# A nanobody against a MerR family regulator

The target is a MerR family transcriptional regulator from Anaerofustis, possibly just one domain of the protein. The site is largely helical and rich in acidic side chains, with hydrophobic and basic ones among them.

Target sequence: MKYTITQASNILDCKPYLLRFYEDEFELQIPRGSNNRRYYTTKEIDIFRYIEALKGEGKRNKEIKETLHKSKDEIIFEEIEEEKPKEEDNNITCLIKTINSLREEIENLKQQDAFKQRDELITENARLKMKLKEKSYELSILKEKYNALKQAKKRSLFKFE

Starting nanobody, 124 residues: QVQLVESGGGLVQAGDSLRLACAASGINLRNYNMGWFRQAPGKEREYIARIRTTDGSAYYADSVKGRYTISRDNAKNTAYLQMNSLKPEDTANYYCAAALPLGPTRRESKYRYWGQGTQVTVSS

This is the structural model for those sequences.
Amino acid sequence: MKYTITQASNILDCKPYLLRFYEDEFELQIPRGSNNRRYYTTKEIDIFRYIEALKGEGKRNKEIKETLHKSKDEIIFEEIEEEKPKEEDNNITCLIKTINSLREEIENLKQQDAFKQRDELITENARLKMKLKEKSYELSILKEKYNALKQAKKRSLFKFE
Amino acid sequence: QVQLVESGGGLVQAGDSLRLACAASGINLRNYNMGWFRQAPGKEREYIARIRTTDGSAYYADSVKGRYTISRDNAKNTAYLQMNSLKPEDTANYYCAAALPLGPTRRESKYRYWGQGTQVTVSS
Repeated sequence: MKYTITQASNILDCKPYLLRFYEDEFELQIPRGSNNRRYYTTKEIDIFRYIEALKGEGKRNKEIKETLHKSKDEIIFEEIEEEKPKEEDNNITCLIKTINSLREEIENLKQQDAFKQRDELITENARLKMKLKEKSYELSILKEKYNALKQAKKRSLFKFE
Repeated sequence: QVQLVESGGGLVQAGDSLRLACAASGINLRNYNMGWFRQAPGKEREYIARIRTTDGSAYYADSVKGRYTISRDNAKNTAYLQMNSLKPEDTANYYCAAALPLGPTRRESKYRYWGQGTQVTVSS
């Protein structure tokens, strides 16, 4: 899966400029697509998480950079060596778990019904405000066209011979 | 100081369910791959499950497939292991562990931080 810088920064809960700063600071090889735009895979996101973890442990940027360059060949990850578990054979157990989870969600929703109605109204209000802005713009364009036609009609009345 | 503290273990009967929790302090779990291991008496510690921090993908050992579910709540800085349809052979000391997100993560040698363990005993 390929992510844009915006998508990657949202996953990492950071601002896009931090990803560019890390690229430069740690001399990372961020892949680029055919249009020369950066893209990020889970490999790149793992690298950023690794950097964040070492910074949280108090490592200095120099130490982190050295560790990253020593570990370059180990970055490629091994889902290959992990058997992917196939789908569960216990369908009844999964259904019961799902039913119990849904029951809990329903009880929570019943308690939060007033908040849900409020949130829906807030969303609708925002939608209507945007639609109002759109109609105001359309109206201003129509007024401009009406005034142009009105002035063309005035010129036509003066063409008398 | 980094600390991982497991909880939720206990004595249950075969077929029961348990949910283990692993509360972390001193690290931000969002930056680590989390894993669960177990050690039955007289045996080597066994990899059970892991969850990747990057995309939340979960992986399981064959011995627990379909019965266990690993999850995490980054806001509570806690990882969980839901264990269903427990069997007497699941009796073990269960450990949570945290690994940096690079390299293979089912090897216990790649895990930097370990909890003290919580005992799960399943009687028949």

Numbering runs sequentially along each chain and follows no antibody scheme. All structures and outcomes here are model predictions, and experiments could show something different. Each step is made on the running best and compared with it.

## The acidic edges and CDR2

The first step swaps the binder's arginine 50 to threonine in CDR2 and arginine 112 to valine in CDR3. This variant is predicted to bind less tightly than the starting design. Arg50 forms a salt bridge with target Glu82, and Arg112 with target Glu57, despite sitting near the like-charged Lys59. Neither short, neutral replacement keeps a steady contact, and the pose shifts. Lost charge pairing is the likely cost, though we cannot divide it between the swaps.

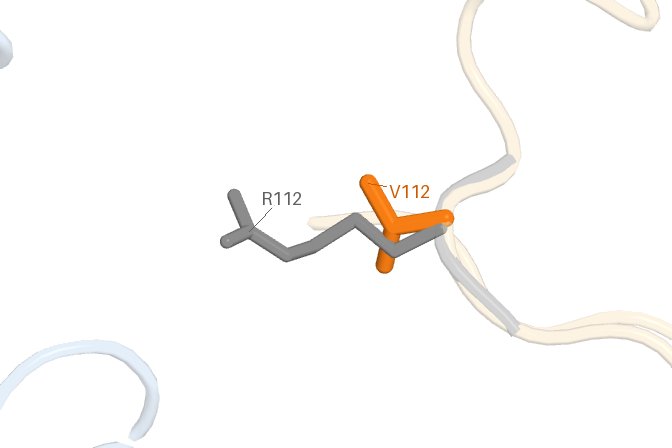
Arginine 112 to valine, with the old side chain in gray and the new in orange; target residues, blue in these close-ups, are too distant to be drawn here. Throughout, dashed lines are the polar contacts of just the one model drawn; a bond that most other predictions lack is treated as absent in the text.

Next come threonine 54 to alanine and tyrosine 59 to valine, both in CDR2. The binder bearing them is predicted to stick better, and it becomes the running best. Ala54 still rests against target Thr42 and Ile45 but gives up the threonine's hydrogen bond to Asp46. Val59 grazes target Glu82, where the tyrosine had no steady partner. The pose moves, and these contacts offer no clear reason for the gain.

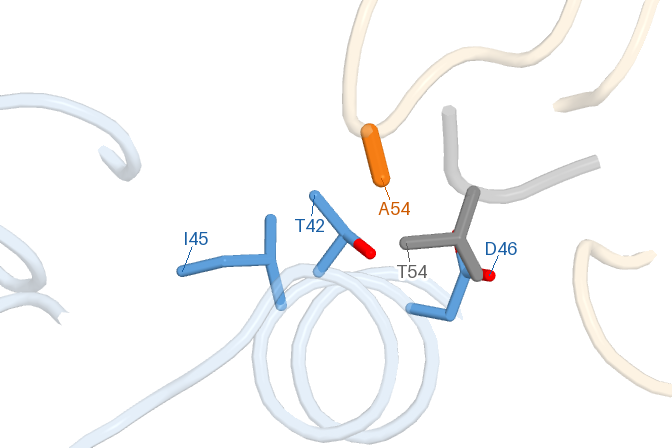
Threonine 54 to alanine, beside target Thr42, Ile45 and Asp46.

## CDR1 against Arg49

Following arginine 30 to serine and asparagine 31 to serine in CDR1, the binder is expected to bind far less tightly. Ser30 keeps the backbone hydrogen bond to target Arg49 and avoids the like-charge encounter there, but loses the packing on Arg49 and a salt bridge to target Asp13. Ser31 retains only contact with target Ala53, dropping the asparagine's hydrogen bond to Arg49 and its packing on Glu52. The serines are probably too short to cover this surface.

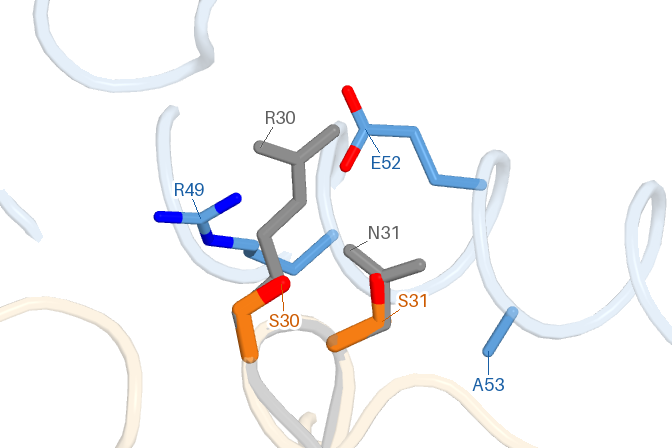
Arginine 30 and asparagine 31 to serine, with target Arg49, Glu52 and Ala53.

## The center, around Asp46 and Tyr50

With arginine 52 to lysine in CDR2 and proline 101 to glutamine in CDR3, binding is expected to fall sharply. The binder's Arg52 pairs with target Asp46, whereas lysine finds no steady partner despite having the same charge. Pro101 lies against target Asp46, Arg49 and Tyr50, while the longer, flexible glutamine only brushes Tyr50. In the shifted pose, binder Thr53 and the Ala54 backbone gain hydrogen bonds to Asp46, but other CDR1 and CDR2 packing is lost.

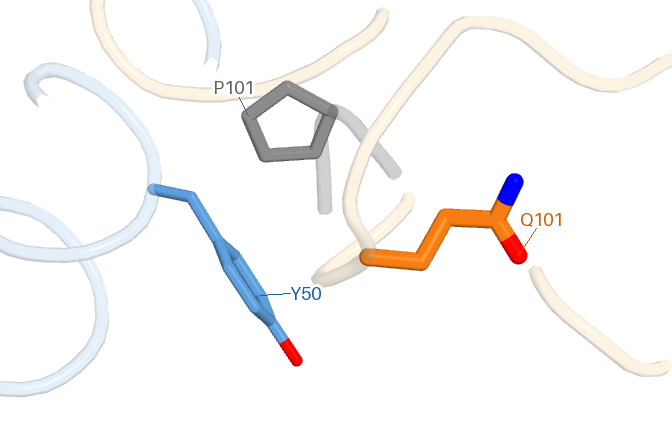
Proline 101 to glutamine, next to target Tyr50.

Carrying arginine 52 to lysine together with leucine 102 to methionine in CDR3, the binder is predicted to attach less firmly. Met102 touches the same target residues as leucine: Asp46, Ile47, Tyr50 and Ile75. Lys52 again misses Asp46, which makes it the more obvious suspect. Arginine's longer reach and broad guanidinium group may be what this carboxylate needs.

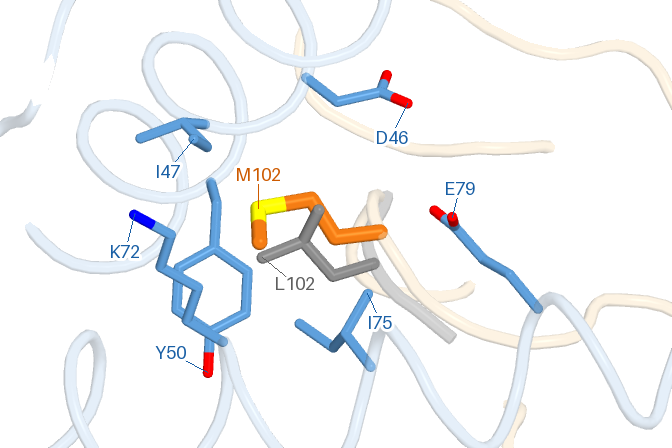
Leucine 102 to methionine, among target residues including Asp46, Ile47, Tyr50 and Ile75.

There is reason to expect that the next pair, arginine 50 to threonine and leucine 102 to isoleucine, makes binding much weaker. The binder again loses its salt bridge to target Glu82, while Ile102 keeps all of leucine's partners. Isoleucine branches closer to the backbone and may fit this largely hydrophobic patch less well, but the pose shifts and neither swap is isolated.

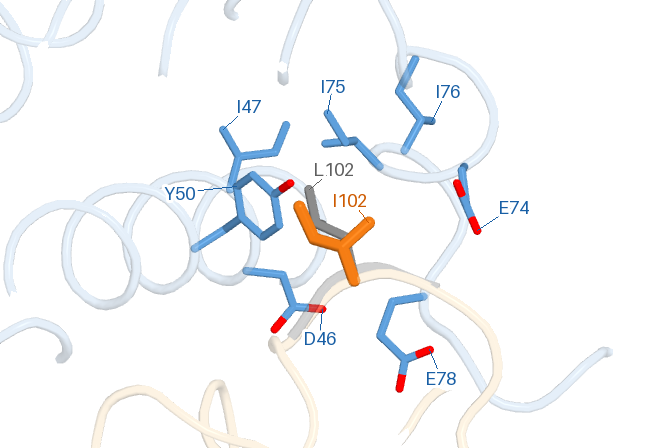
Leucine 102 to isoleucine, with target Asp46, Ile47, Tyr50 and Ile75 among the residues drawn.

Taken alone, threonine 53 to serine in CDR2 is predicted to leave binding about as tight as before, and the running best stays. Threonine lies against target Arg49. Serine, a methyl group smaller, only skims Arg49 and Asp46, while the binder's neighboring Ala54 settles against Asp46. The small loss and small gain plausibly cancel.

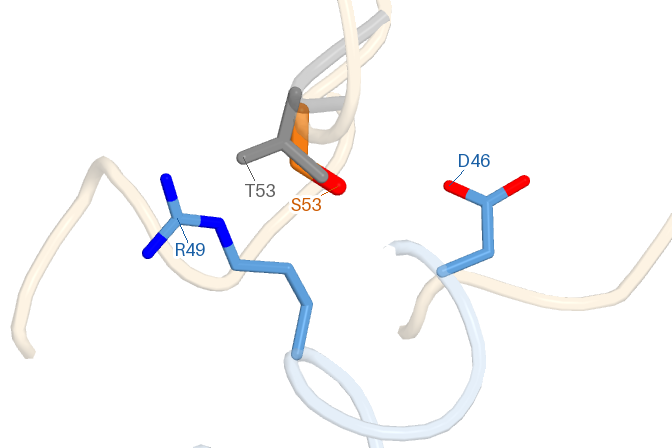
Threonine 53 to serine, near target Asp46 and Arg49.

The binder bearing threonine 53 to asparagine and valine 59 to methionine, both in CDR2, is predicted to stick far worse. Asn53 still lies against target Arg49, and Met59 loses only valine's faint touch on Glu82. Such small contact changes do not explain the drop, although the larger side chains may be behind the accompanying shift in pose.

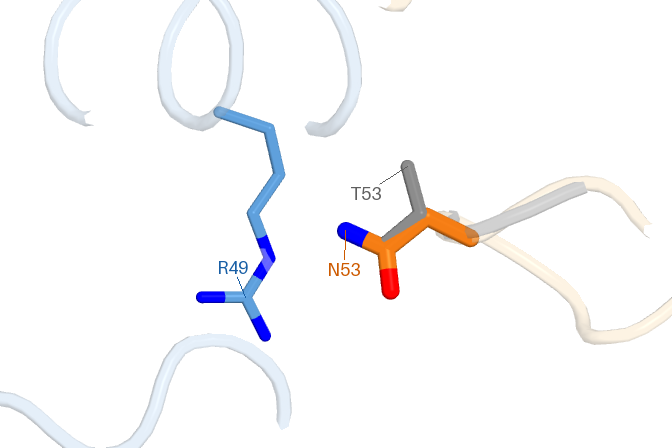
Threonine 53 to asparagine, against target Arg49.

Following proline 101 to isoleucine and leucine 102 to isoleucine, predicted binding is far weaker. Both CDR3 positions keep their target partners around Tyr50, but the pose changes, so that binder Thr53 leaves target Arg49 and Ala54 leaves Thr42 and Ile45. My reading is that adjacent bulky, branched side chains seat CDR3 in a way that costs CDR2 its packing.

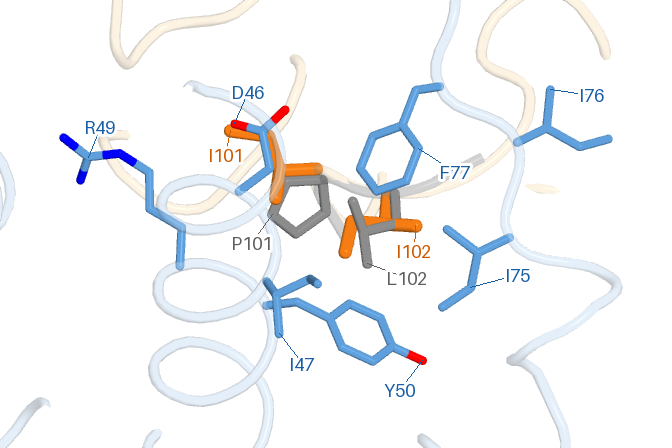
Proline 101 and leucine 102 to isoleucine, with target residues including Asp46, Ile47, Arg49, Tyr50 and Ile75.

## The helix face around Ala53

Once tyrosine 32 to tryptophan in CDR1 and leucine 100 to methionine in CDR3 are introduced, binding is expected to decrease greatly. Trp32 touches target Ala53 and Glu57 but lacks the tyrosine's hydrogen bond to Glu57. Met100 keeps leucine's contacts with target Tyr50 and Leu54 and also reaches Ala53. The pose shifts, and binder Lys110 loses a salt bridge to target Glu74. The extra packing apparently does not repay the polar contacts lost.

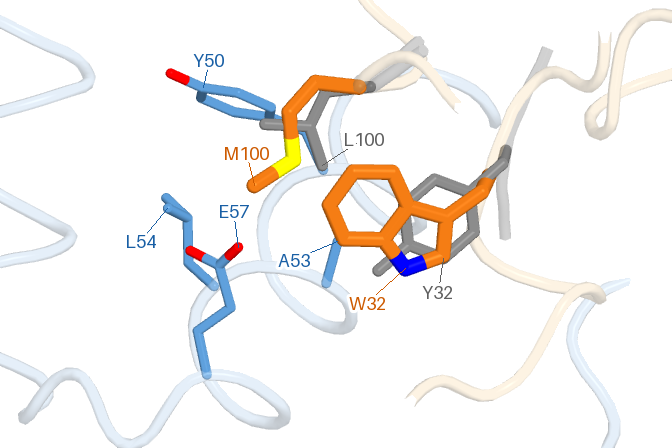
Tyrosine 32 to tryptophan and leucine 100 to methionine, facing target Tyr50, Ala53, Leu54 and Glu57.

Carrying asparagine 31 to aspartate in CDR1 and arginine 52 to asparagine in CDR2, the binder should attach far less firmly, according to the prediction. Asp31 turns the hydrogen bond with target Arg49 into a salt bridge, and binder Lys110 gains one to target Glu78. Asn52, however, has no steady contact, so the pairing with target Asp46 disappears. That loss may outweigh the gains, or Asp31 may itself sit poorly beside the acidic Glu52.

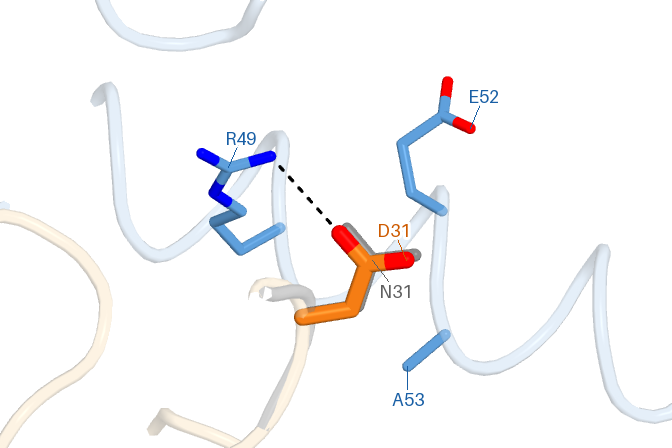
Asparagine 31 to aspartate, with target Arg49, Glu52 and Ala53.

There is reason to expect that asparagine 31 to serine, now by itself, makes binding weaker. Serine hydrogen-bonds to target Glu52 instead of Arg49 and keeps its packing only on Ala53. As the pose shifts, binder Arg30 gains a salt bridge to Glu52 and Lys110 loses its link to Glu74. Asparagine's longer amide seems better suited to spanning this face. The drop is smaller than with both CDR1 serines, which suggests that Arg30 also contributes.

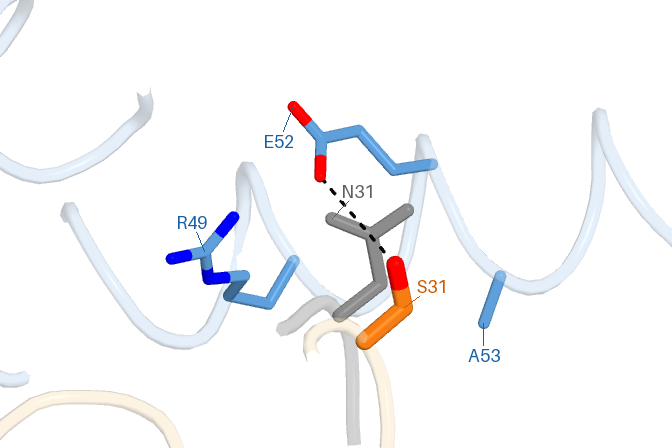
Asparagine 31 to serine, beside target Arg49, Glu52 and Ala53.

## CDR2 beside Thr42

Swapping alanine 54 back to threonine, with Val59 retained, gives a variant that is predicted to bind less tightly. The hydrogen bond to target Asp46 returns, but the pose moves, binder Asp55 leaves target Thr42, and Arg30 stops packing on Arg49. This isolates position 54 and supports a role for alanine in the earlier gain. The smaller side chain probably lets its neighbors sit closer, which seems worth more than the hydrogen bond.

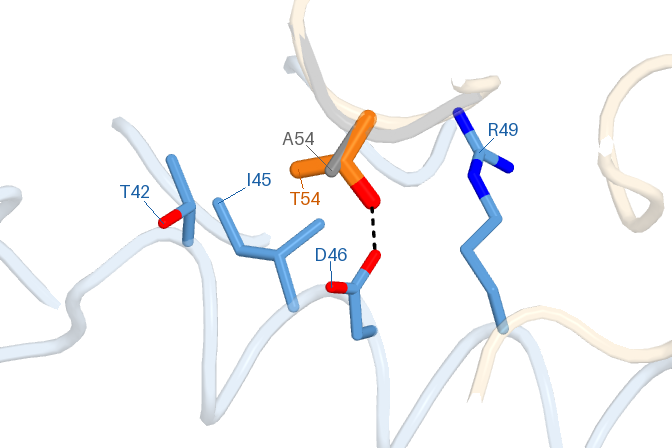
Alanine 54 to threonine, with target Thr42, Ile45, Asp46 and Arg49.

## Along CDR3

The binder bearing proline 104 to arginine and tyrosine 113 to phenylalanine is predicted to stick better, and it takes over as the running best. Pro104 rests on target Glu74, whereas arginine reaches Glu82 and forms a salt bridge. Phe113 stays against target Glu57 without tyrosine's hydrogen bond, and binder Arg112 stops packing there as the pose shifts. Added positive charge suits this acidic edge, but neither swap can take the credit alone.

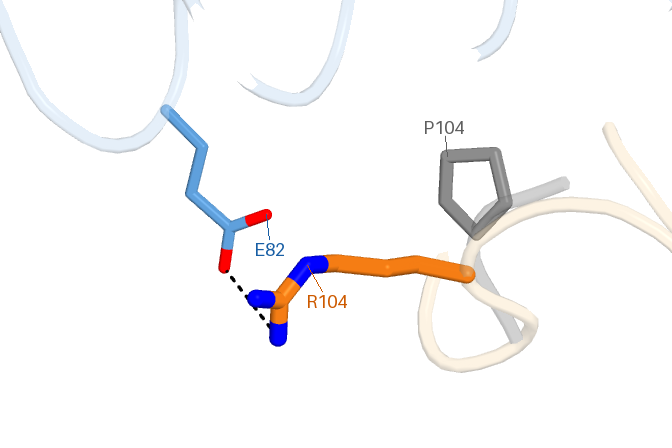
Proline 104 to arginine, with target Glu82.

Following proline 101 to threonine, the binder is expected to bind more tightly still, and this swap is kept too. Threonine gives up proline's packing on target Arg49 and Tyr50, stays against Asp46, and hydrogen-bonds to the backbone at Asp46 and Tyr50. The pose adjusts again. A compact side chain with a hydroxyl appears to suit this spot. The glutamine and isoleucine tried here made no such bonds, though each came with another swap.

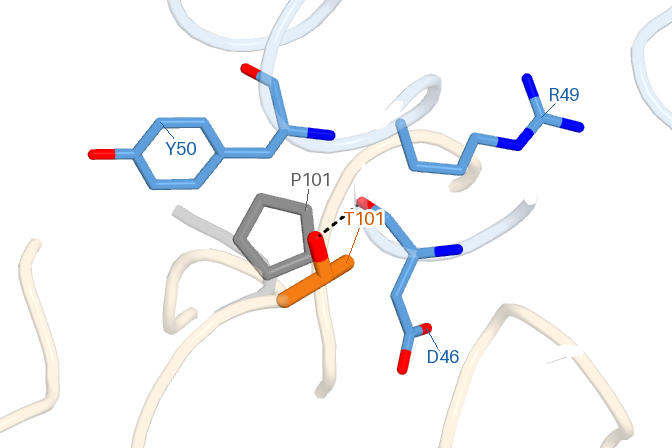
Proline 101 to threonine, against target Asp46, Arg49 and Tyr50.

## The whole interface

This last design is the best overall, with a confidently modelled interface and predicted binding far better than the start. It carries Ala54, Val59, Thr101, Arg104 and Phe113.

Final sequence: QVQLVESGGGLVQAGDSLRLACAASGINLRNYNMGWFRQAPGKEREYIARIRTADGSAVYADSVKGRYTISRDNAKNTAYLQMNSLKPEDTANYYCAAALTLGRTRRESKYRFWGQGTQVTVSS

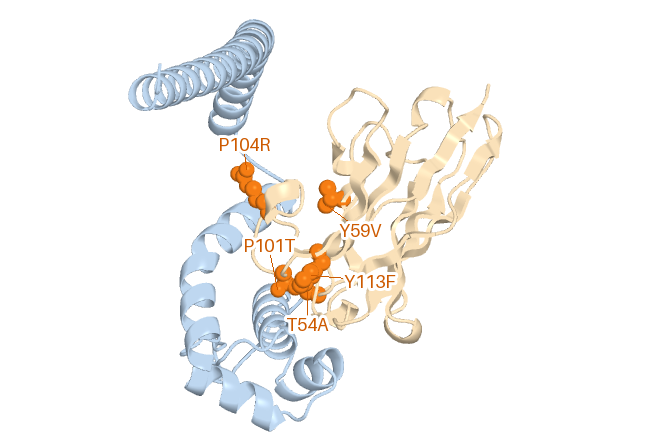
The final complex, with the target pale blue, the binder pale orange and side chains that differ from the start as orange spheres.

The predictions favor a binder centered on the target helix from Thr42 to Glu57. In CDR3, that means a small hydroxyl-bearing residue at 101 for the target backbone, flanked by leucines at 100 and 102 on the hydrophobic surface around Tyr50. In CDR2, they favor arginine at 52 for target Asp46, threonine or serine at 53, and alanine at 54 against Thr42 and Ile45. In CDR1, they favor Arg30 reaching target Asp13, Asn31 bonding to Arg49, and Tyr32 bonding to Glu57.

At the edges, binder Lys110 and Arg112 pair with target Glu74 and Glu57, and Phe113 also lies against Glu57. Arg50 and Arg104 feature in favored designs, but neither holds Glu82 in the final pose, so their role is less certain.

The predictions argue against shortening Asn31 to serine or enlarging Ala54 to threonine. From paired swaps only, they also discourage replacing the interface arginines, even with lysine at 52, and putting isoleucine at 102. An added hydrogen bond or salt bridge is no guarantee of better predicted binding, particularly when contacts elsewhere are lost.